# Swaps in an antibody Fv against acylphosphatase

The target, acylphosphatase: MVCKRVIVSGVVQGVFFRDSCRAEAAAQGVAGWVRNLPDGTVEAVFEGTPEAVERMVAWARVGPPAASVNGVAVRDEEPGGRGGFEVRPTP

The starting Fv, numbered sequentially along its heavy (H:) and light (L:) chains: VH: QITLKESGPTLVKPTQTLTLTCTFSGFSVSAPRFQASWIRQPPGKALEWLASISYDDDTFNNPSLKSRLTVTKDTSKNQVVLTMTNMDPVDTATYYCARVGLNRRWEVILDVWGQGTLVTVSS VL: DIQMTQSPSSLSTSVGDRVTITCRASQGIKNLLAWYQQKPGKAPKLLIYAASNLQSGVASRFSGSGSGTDFTFTISSLQPEDVATYFCQQNYKFHFTFGQGTKLEIK

Here is the predicted structure of the unmutated complex.
């Protein structure tokens, strides 16, 4: 089990990034969450097998069709034992 | 089956605030993945996107107009509301609401439009 | 903002003719372009999305092609009910922008 936090920059809000991310996470068996940030980026946490989390990070570098991802900043975190994937409100 | 209807004043004076309401039938504004847009069309000119609101009340405004625009939802009435301040004759247009839909590939489309309402700004 | 430029601005042709309308984006938008039909006093109707996909319930004489910056909309055999204004829209960024439209008339 590994956990990664990502910050996705670009044209990534208003393009259904969060909802498509949740669908992809479910398909990959990845737990965590995704949210919009006030600065226009998307923040997510991915927890799962190293292979599944790697696929999620790769997906996040592309995003849904309407997104234009400029970059994904990745940081390792300790796994928290999460069991689902949710969309969180903008702080 | 899904319909949108704009309502509000058809005539406003310069400097007044415009409030328009878009009423959804056959689809809930609280539904997951709900998103709606306001778009206007000045007579004889191109359509212009104004603002959008998502199911979780995040809003996205056209940067050229963002200080003038507020979009809210009224879930009890299944409505989306546009408020636009400091109206000017150049804002005379037909105002549409539209549903932002998704296909199976997560491609965004404006798939259902209201009939539109002409708002004239005249002094 | 991504500027969308259509050509021609108006077109008059005969029933049964092939109609071609072009749309150019000021920057690459992949295939994320839609085409709409708008009849006078009516709301726009989506015809084509993702450059080439026909919306459900839309007649097969309508088609689209292109990617990047250059896009084409075609009516293979013009019918009387196709008299309308047609315009493109990019949905590559959430700040949607629209072409100025092409007014199509029948001689």
């Amino acid at each position: 089990m590994v956990c990664k936090r990502v910050i996705v920059s670009g044209v990534v809000q208003g393009v259904f990034f969060r909802d498509s991310c949740r669908a992809e996470a479910a398909a990959q068996g990845v737990a965590g969450w995704v949210r919009n940030l006030p600065d226009g980026t998307v923040e997510a946490v991915f927890e799962g097998t190293p292979e599944a989390v790697e696929r999620m990070v790769a997906w996040a570098r592309v995003g849904p069709p309407a997104a234009s991802v400029n970059g994904v900043a990745v940081r390792d975190e300790e796994p928290g034992g999460r069991g689902g994937f949710e969309v969180r409100p903008t702080p | 089956q899904i319909t949108l209807k704009e309502s509000g004043p058809t005539l406003v004076k310069p400097t007044q605030t415009l409030t328009l309401t878009c009423t959804f039938s056959g689809f809930s504004v609280s539904a997951p993945r709900f998103q709606a847009s306001w778009i206007r069309q000045p007579p004889g000119k191109a359509l212009e996107w104004l603002a959008s609101i998502s199911y979780d009340d995040d809003t996205f405004n056209n940067p050229s107009l963002k200080s003038r625009l507020t979009v809210t939802k009224d879930t009890s009435k299944n409505q989306v509301v546009l408020t636009m301040t400091n109206m000017d004759p150049v804002d005379t247009a037909t105002y549409y609401c539209a549903r932002v839909g998704l296909n199976r590939r997560w491609e965004v489309i404006l798939d259902v439009w209201g009939q539109g309402t002409l708002v004239t700004v005249s002094s | 903002d991504i500027q969308m430029t259509q050509s021609p601005s108006s077109l008059s042709t005969s029933v049964g003719d092939r109609v071609t309308i072009t749309c150019r984006a000021s920057q690459g938008i992949k295939n994320l372009l839609a085409w709409y039909q708008q009849k006078p006093g009516k709301a726009p109707k989506l015809l084509i999305y993702a450059a080439s996909n026909l919306q459900s319930g839309v007649a097969s004489r309508f088609s689209g092609s292109g990617s990047g910056t250059d896009f084409t909309f075609t009516i293979s055999s013009l019918q009387p009910e196709d008299v309308a204004t047609y315009f493109c829209q990019q949905n590559y960024k959430f700040h949607f922008t629209f072409g100025q439209g092409t007014k199509l008339e029948i001689k």

Nothing here was measured; every structure and every effect on binding was predicted.

## H:arginine 33 to tyrosine and H:tryptophan 106 to histidine

Two changes were made to the binder: H:arginine 33 to tyrosine and H:tryptophan 106 to histidine. H:Arg33, in CDR-H1, had rested against the target's Asp19, while H:Trp106, in CDR-H3, had covered the target's helical Asp19, Ser20 and Ala23 and its loop residue Pro65. The predicted outcome for binding was a decline.

The candidate could not be placed reliably on the target, so the start remained the baseline. Histidine's smaller, more polar ring may have covered the helix poorly, but either swap could have been responsible.

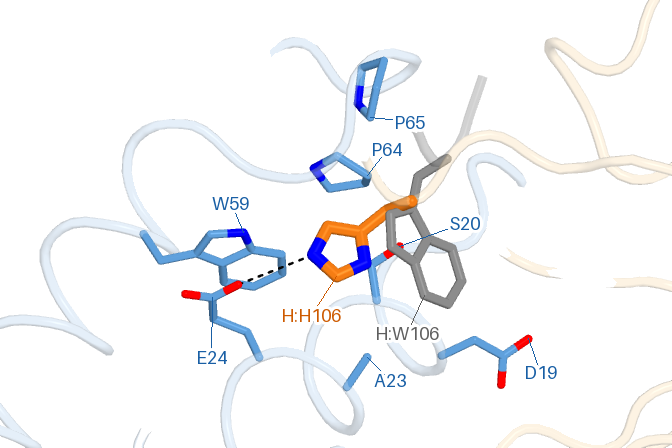
H:tryptophan 106 (gray) to histidine (orange), with target residues in blue, including Asp19, Ser20, Ala23 and Pro65. Each close-up shows one of several predicted models, with close polar atoms joined by dashes; some don't hold up in repeat predictions, and the text doesn't count them.

## H:aspartate 58 to glutamate and H:leucine 102 to valine

In CDR-H2, H:Asp58 had formed a salt bridge with target Arg18 and a hydrogen bond with target Asn36. In CDR-H3, H:Leu102 had touched target Phe16. Lengthening the first to glutamate and shortening the second to valine was highly favorable for predicted binding, and this candidate became the baseline.

H:Glu58 traded aspartate's contacts for a hydrogen bond to target Thr90, while H:Val102 stayed against Phe16. The compact valine perhaps fitted that ring better, though neither swap was tested alone.

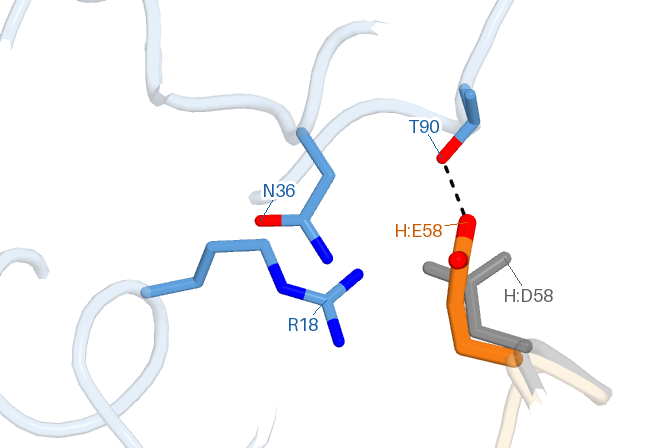
H:aspartate 58 to glutamate, beside target Arg18, Asn36 and Thr90.

## H:tryptophan 106 to glycine

H:Trp106 now lay across the target's Phe16, Asp19, Ser20 and Pro65. With glycine engineered in its place, the target was expected to find the binder a far looser partner.

No dependable bound arrangement emerged. This single swap showed the tryptophan's importance, probably as a broad surface bridging the target's helix and neighboring loops. Glycine may also have made CDR-H3 floppier.

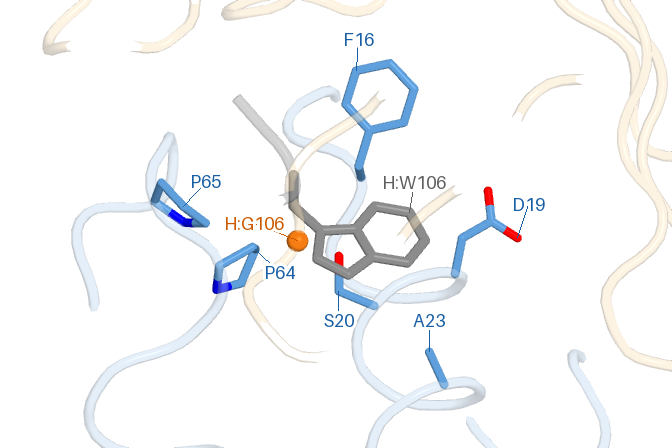
H:tryptophan 106 to glycine, near target Phe16, Asp19, Ser20 and Pro65.

## H:glutamine 35 to serine and H:tryptophan 106 to threonine

Serine replaced H:Gln35, a CDR-H1 neighbor of target Phe16, and threonine replaced H:Trp106, which had touched the same ring and the helix. Against the baseline, the pair was predicted to leave the Fv a much poorer binder.

The modelled complex was too uncertain to interpret. Both swaps shrank side chains around Phe16, plausibly leaving it exposed, but serine's share of the loss was unknown.

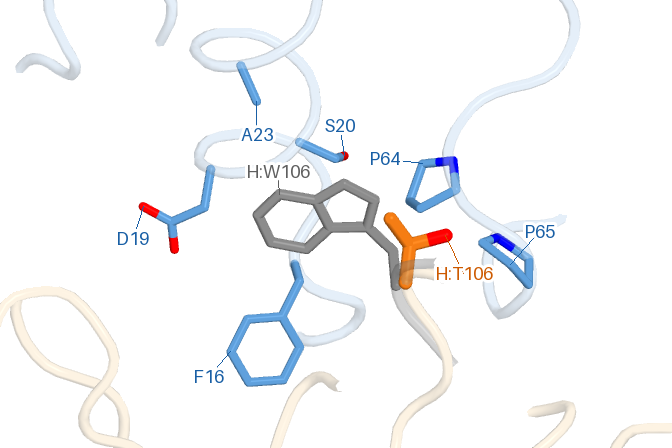
H:tryptophan 106 to threonine, overlaid on the earlier design's pose, with target Phe16, Asp19, Ser20 and Pro65.

## H:tryptophan 106 to glycine and L:asparagine 91 to alanine

This candidate combined H:tryptophan 106 to glycine, at the contact with the target's Phe16 and helix, with L:asparagine 91 to alanine. The asparagine, in CDR-L3, had only grazed target Ala66. The computed outcome for binding was a steep decline.

Again the Fv had no trustworthy placement. Losing the tryptophan was probably explanation enough, and alanine offered no evident rescue.

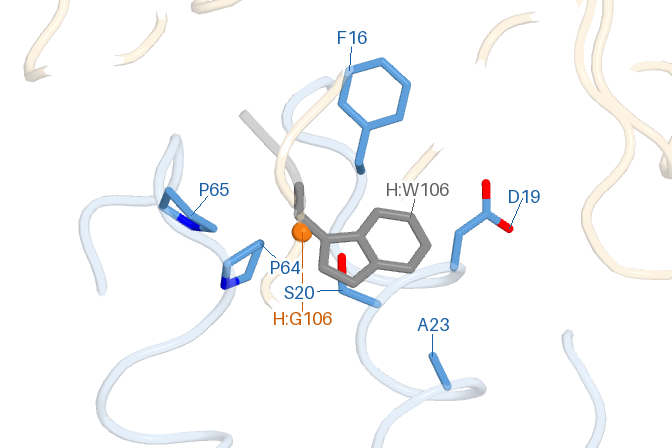
H:tryptophan 106 to glycine, among target Phe16, Asp19, Ala23 and Pro65.

## H:valine 102 to tryptophan

H:Val102 had sat against target Phe16. Enlarging it to tryptophan was strongly unfavorable for predicted binding.

The new contacts could not be established. Aromatic rings often pair well, but several binder side chains already surrounded Phe16, and there was probably no room for an indole.

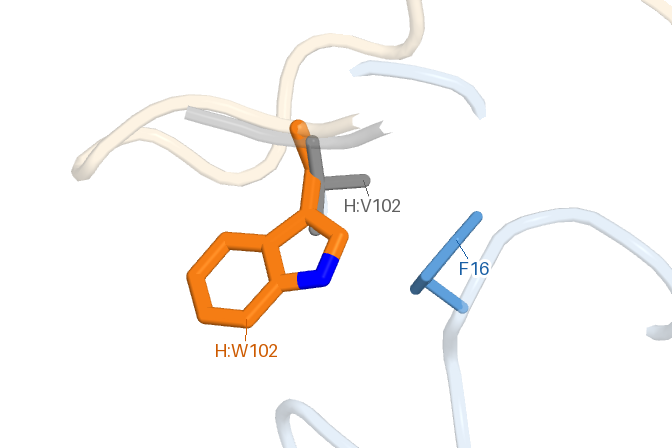
H:valine 102 to tryptophan, next to target Phe16.

## H:arginine 33 to leucine

H:Arg33 had leaned on target Asp19 without forming a salt bridge. With leucine built in there, the target was predicted to find the Fv a tighter partner, and the swap joined the baseline.

H:Leu33 kept the Asp19 contact and also reached target Phe16. Elsewhere, H:Tyr55 settled against Asp19, and L:Tyr92 lost its hydrogen bond to target Ser68. Extra nonpolar cover for Phe16 was apparently worth more than a positive charge near Asp19.

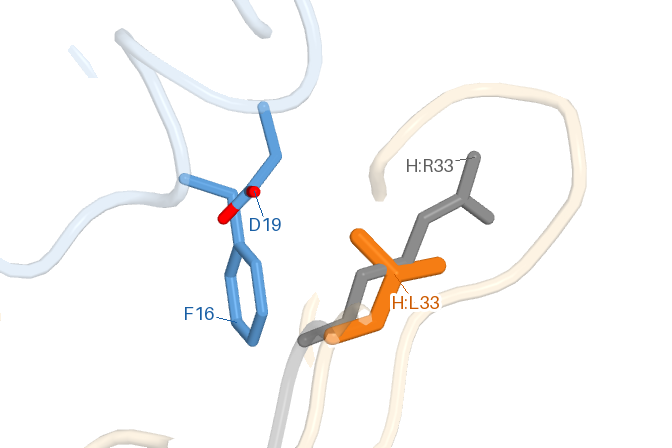
H:arginine 33 to leucine, with target Phe16 and Asp19.

## H:tryptophan 106 to glutamine and L:tyrosine 92 to histidine

H:Trp106 had covered the target's Phe16, Asp19 and Ser20, while L:Tyr92, in CDR-L3, had brushed its Ala66 and Ser68. Against the baseline, swapping them to glutamine and histidine, respectively, was predicted to make a far poorer binder.

The binding geometry was unresolved. A flexible amide seemed no substitute for tryptophan's flat ring, consistent with the other swaps there, although histidine could have contributed.

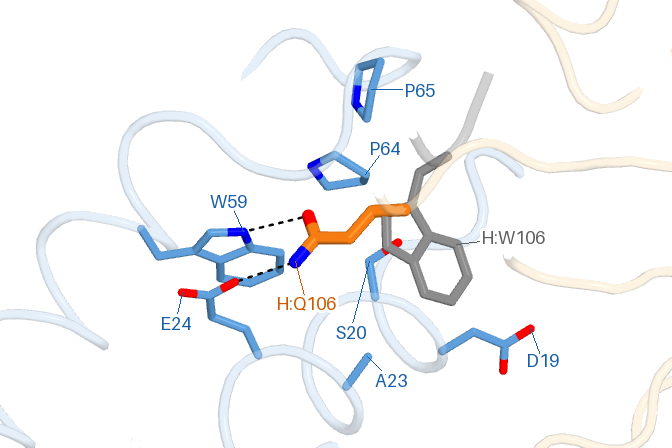
H:tryptophan 106 to glutamine, near target Asp19, Ser20, Ala23 and Pro65.

## H:glutamate 58 to aspartate and L:lysine 93 to glycine

Each chain received a change: H:glutamate 58 to aspartate and L:lysine 93 to glycine. The glutamate had hydrogen-bonded to target Thr90, and the lysine, in CDR-L3, had touched target Val11. The predicted outcome for binding was a large improvement, and both swaps were carried forward.

H:Asp58 regained its salt bridge to target Arg18 and hydrogen bond to Asn36 while keeping Thr90. L:Gly93 bonded backbone to backbone with target Ala66. Nearby, L:Lys30 gained a hydrogen bond to the backbone of target Ala67, and L:Tyr92 both pressed against and hydrogen-bonded to target Ser68. Glycine may have let the light chain nestle closer, but the pairing left the credit undivided.

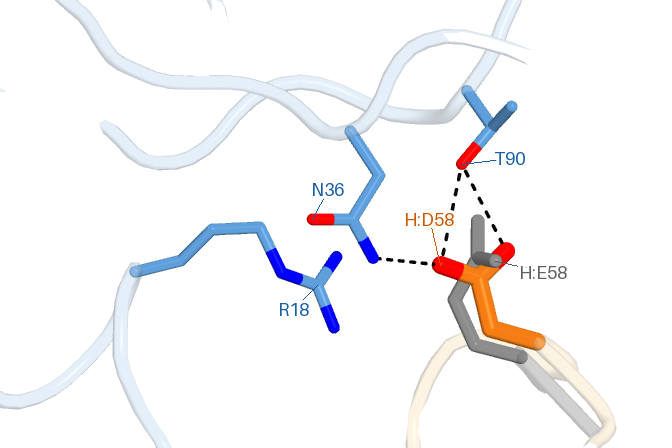
H:glutamate 58 to aspartate, beside target Arg18, Asn36 and Thr90.

## H:phenylalanine 60 to asparagine and L:glycine 93 to alanine

H:Phe60, in CDR-H2, had lain over the target's Gln13 and Gly14, and L:Gly93 had bonded to its Ala66. Introducing asparagine and alanine, respectively, was very unfavorable for modelled binding.

Both new residues only skimmed those partners, and the hydrogen bonds from L:Lys30 to target Ala67 and L:Tyr92 to target Ser68 disappeared. Even a methyl group may have disturbed the close backbone approach, though losing the aromatic cover could also have mattered.

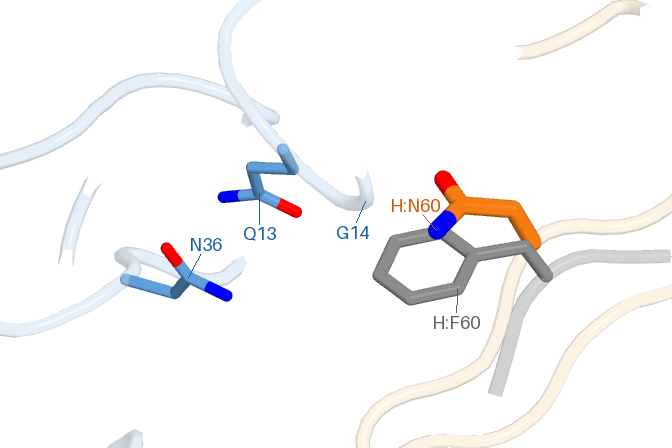
H:phenylalanine 60 to asparagine, with target Gln13, Gly14 and Asn36.

## H:glutamate 107 to isoleucine and L:phenylalanine 94 to tyrosine

H:Glu107, in CDR-H3, had contacted the target's Pro65, and L:Phe94, in CDR-L3, its Val11 and Gly14. With isoleucine and tyrosine in their respective places, the target was expected to find an essentially unchanged partner, so the baseline stood.

Both replacements kept those contacts, and H:Trp106 again reached Pro65. These positions seemed to supply contact surface, with little dependence on the lost charge or added hydroxyl.

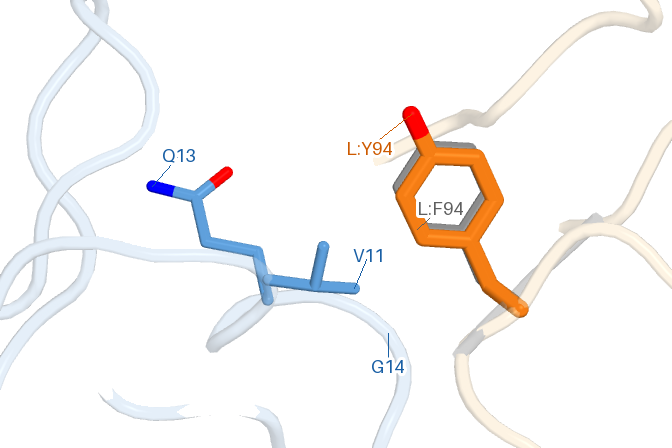
L:phenylalanine 94 to tyrosine, near target Val11, Gln13 and Gly14.

## L:glycine 93 to tyrosine

L:Gly93 had shared a backbone hydrogen bond with target Ala66. Against the baseline, tyrosine at this position was predicted to leave the Fv a much weaker binder.

L:Tyr93 touched target Val11, as lysine once had, but the backbone bond was gone. Lysine, alanine and tyrosine all lacked it, suggesting that it required glycine's small size or unusual backbone freedom.

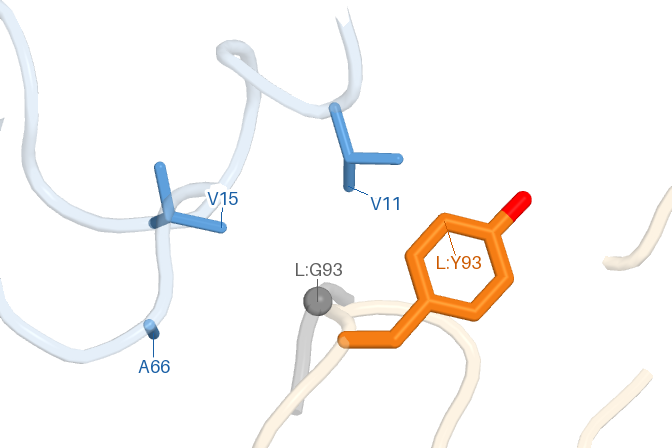
L:glycine 93 to tyrosine, among target Val11, Val15 and Ala66.

## H:aspartate 58 to glutamine and L:phenylalanine 94 to asparagine

Two amides were introduced: H:aspartate 58 to glutamine and L:phenylalanine 94 to asparagine. The aspartate had engaged the target's Arg18, Asn36 and Thr90, and the phenylalanine its Val11 and Gly14. The predicted outcome for binding was little change, and neither swap was kept.

H:Gln58 hydrogen-bonded to target Gln13 and Asn36, while L:Asn94 bonded to the Gln13 backbone and touched Gly14. H:Tyr55 lost a hydrogen bond to target Asp19. The new polar contacts may have offset the losses, including the salt bridge.

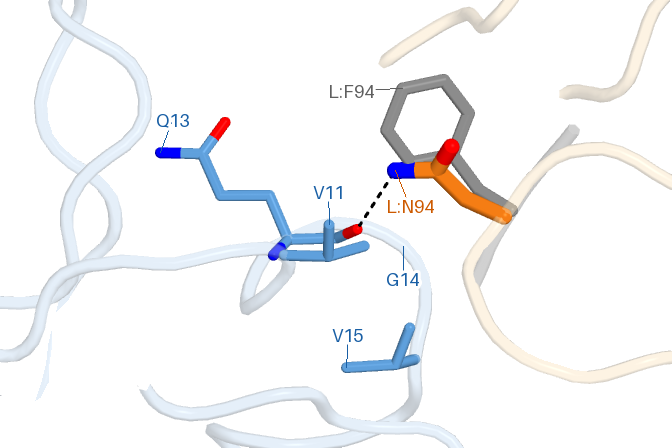
L:phenylalanine 94 to asparagine, with target Val11, Gln13, Gly14 and Val15.

## H:proline 32 to threonine

H:Pro32, in CDR-H1, had made no lasting contact with the target. Swapping it to threonine was roughly neutral for predicted binding, and proline stayed.

H:Thr32 only grazed the target's Asp19 and Arg22, presumably too lightly to matter.

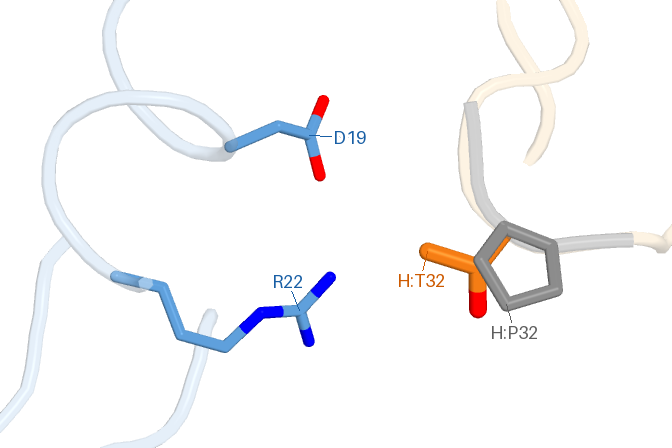
H:proline 32 to threonine, beside target Asp19 and Arg22.

## H:valine 102 to aspartate and L:phenylalanine 94 to asparagine

H:Val102 had touched the target's Phe16, and L:Phe94 its Val11 and Gly14. Given aspartate and asparagine at these respective positions, the Fv was predicted to be a far looser partner.

H:Asp102 held no stable target contact, H:Gln35 lost touch with Phe16, and L:Tyr92 no longer pressed against target Ser68. L:Asn94 again bonded to the backbone of target Gln13, touching that residue and Gly14. Because this asparagine had been tolerated in another pairing, aspartate was the likelier cause: burying a charge against a nonpolar ring is costly.

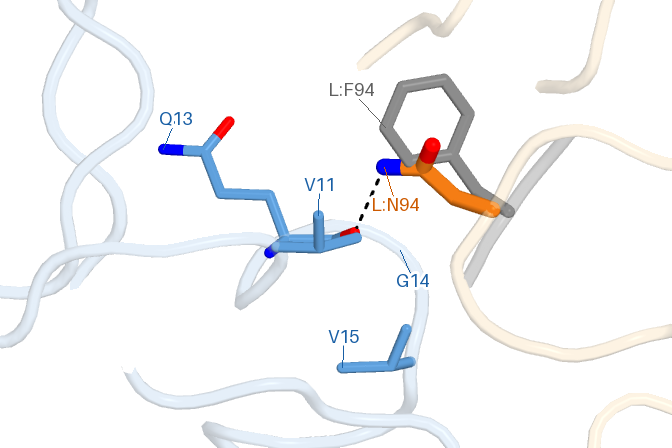
L:phenylalanine 94 to asparagine, alongside target Val11, Gln13 and Gly14.

## H:valine 102 to phenylalanine

Phenylalanine replaced H:Val102 at its contact with target Phe16. Against the baseline, this was predicted to make a poorer binder.

H:Phe102 still touched Phe16, so the contacts alone did not explain the decline. Together with the tryptophan result, it suggested crowding.

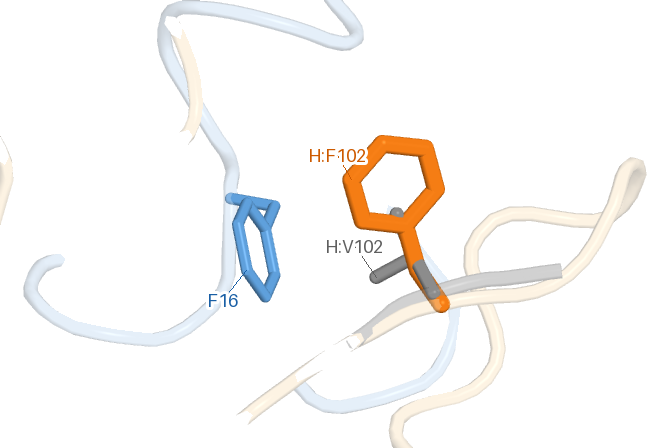
H:valine 102 to phenylalanine, next to target Phe16.

## L:leucine 32 to lysine

One change was made in CDR-L1: L:leucine 32 to lysine. The leucine had rested on target Pro65. The computed outcome for binding was a decline.

L:Lys32 kept that contact, and H:Trp106 gained one with Pro65. However, L:Lys30 lost its hydrogen bonds to the target backbone at Pro65 and Ala67, and L:Tyr92 its bond to target Ser68. A long, charged side chain probably unsettled the light chain's fit along this loop.

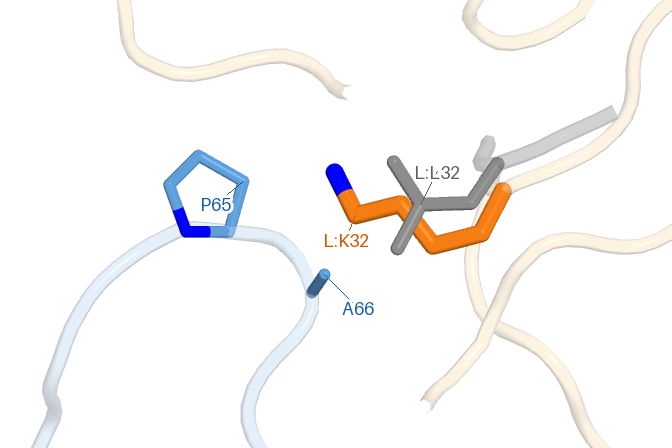
L:leucine 32 to lysine, with target Pro65 and Ala66.

## H:tyrosine 55 to aspartate

H:Tyr55, in CDR-H2, had hydrogen-bonded to target Asp19. Swapping it to aspartate was about neutral for predicted binding, and the baseline was retained.

H:Asp55 put a negative charge close to the equally negative Asp19. The contacts did not explain why this was tolerated, though water may have screened the repulsion.

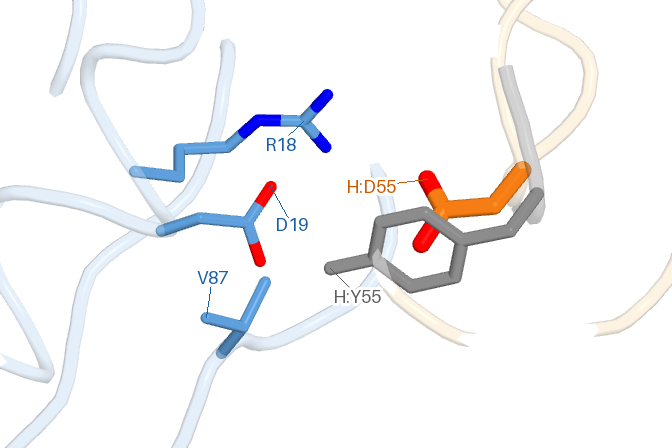
H:tyrosine 55 to aspartate, near target Arg18, Asp19 and Val87.

## The resulting design and the target's preferences

The best design overall carried H:arginine 33 to leucine, H:leucine 102 to valine and L:lysine 93 to glycine, with H:Asp58 back as it began. It was predicted to bind far better than the start, through a confidently modelled interface.

Its sequence: VH: QITLKESGPTLVKPTQTLTLTCTFSGFSVSAPLFQASWIRQPPGKALEWLASISYDDDTFNNPSLKSRLTVTKDTSKNQVVLTMTNMDPVDTATYYCARVGVNRRWEVILDVWGQGTLVTVSS VL: DIQMTQSPSSLSTSVGDRVTITCRASQGIKNLLAWYQQKPGKAPKLLIYAASNLQSGVASRFSGSGSGTDFTFTISSLQPEDVATYFCQQNYGFHFTFGQGTKLEIK

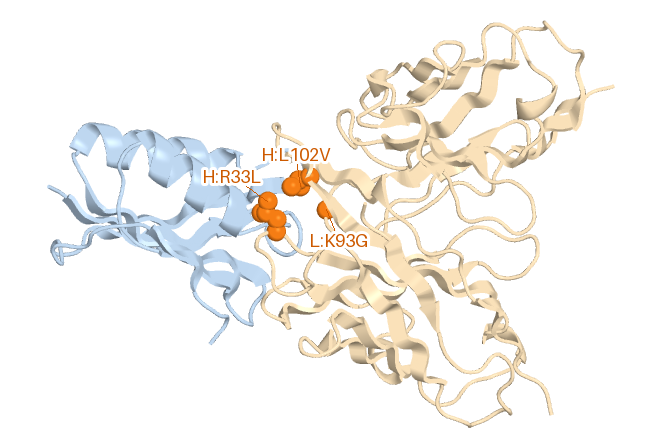
The whole final complex, with the target pale blue, the binder pale orange and side chains differing from the start as orange spheres.

The predictions favored a snug, largely nonpolar enclosure for target Phe16, built from H:Leu33, H:Gln35, H:Val100, H:Val102, H:Trp106 and H:Val108. Within it, they preferred the broad ring of H:Trp106, which also covered the target's helix, and a small hydrophobic residue at H:102.

Along the target loop from Pro65 to Ser68, they favored L:Gly93 and nonpolar L:Leu32, accompanied by hydrogen bonds from L:Lys30 and L:Tyr92. H:Asp56 and H:Asp58 paired with target Arg18, and H:Phe60 covered target Gln13 and Gly14, though none of these was varied alone. There was more latitude at H:32 and H:55 and, in paired swaps, at H:58, H:107 and L:94.

The predictions argued against replacing H:Trp106, putting an aromatic ring or probably a negative charge at H:102, placing lysine at L:32, or adding a side chain at L:93.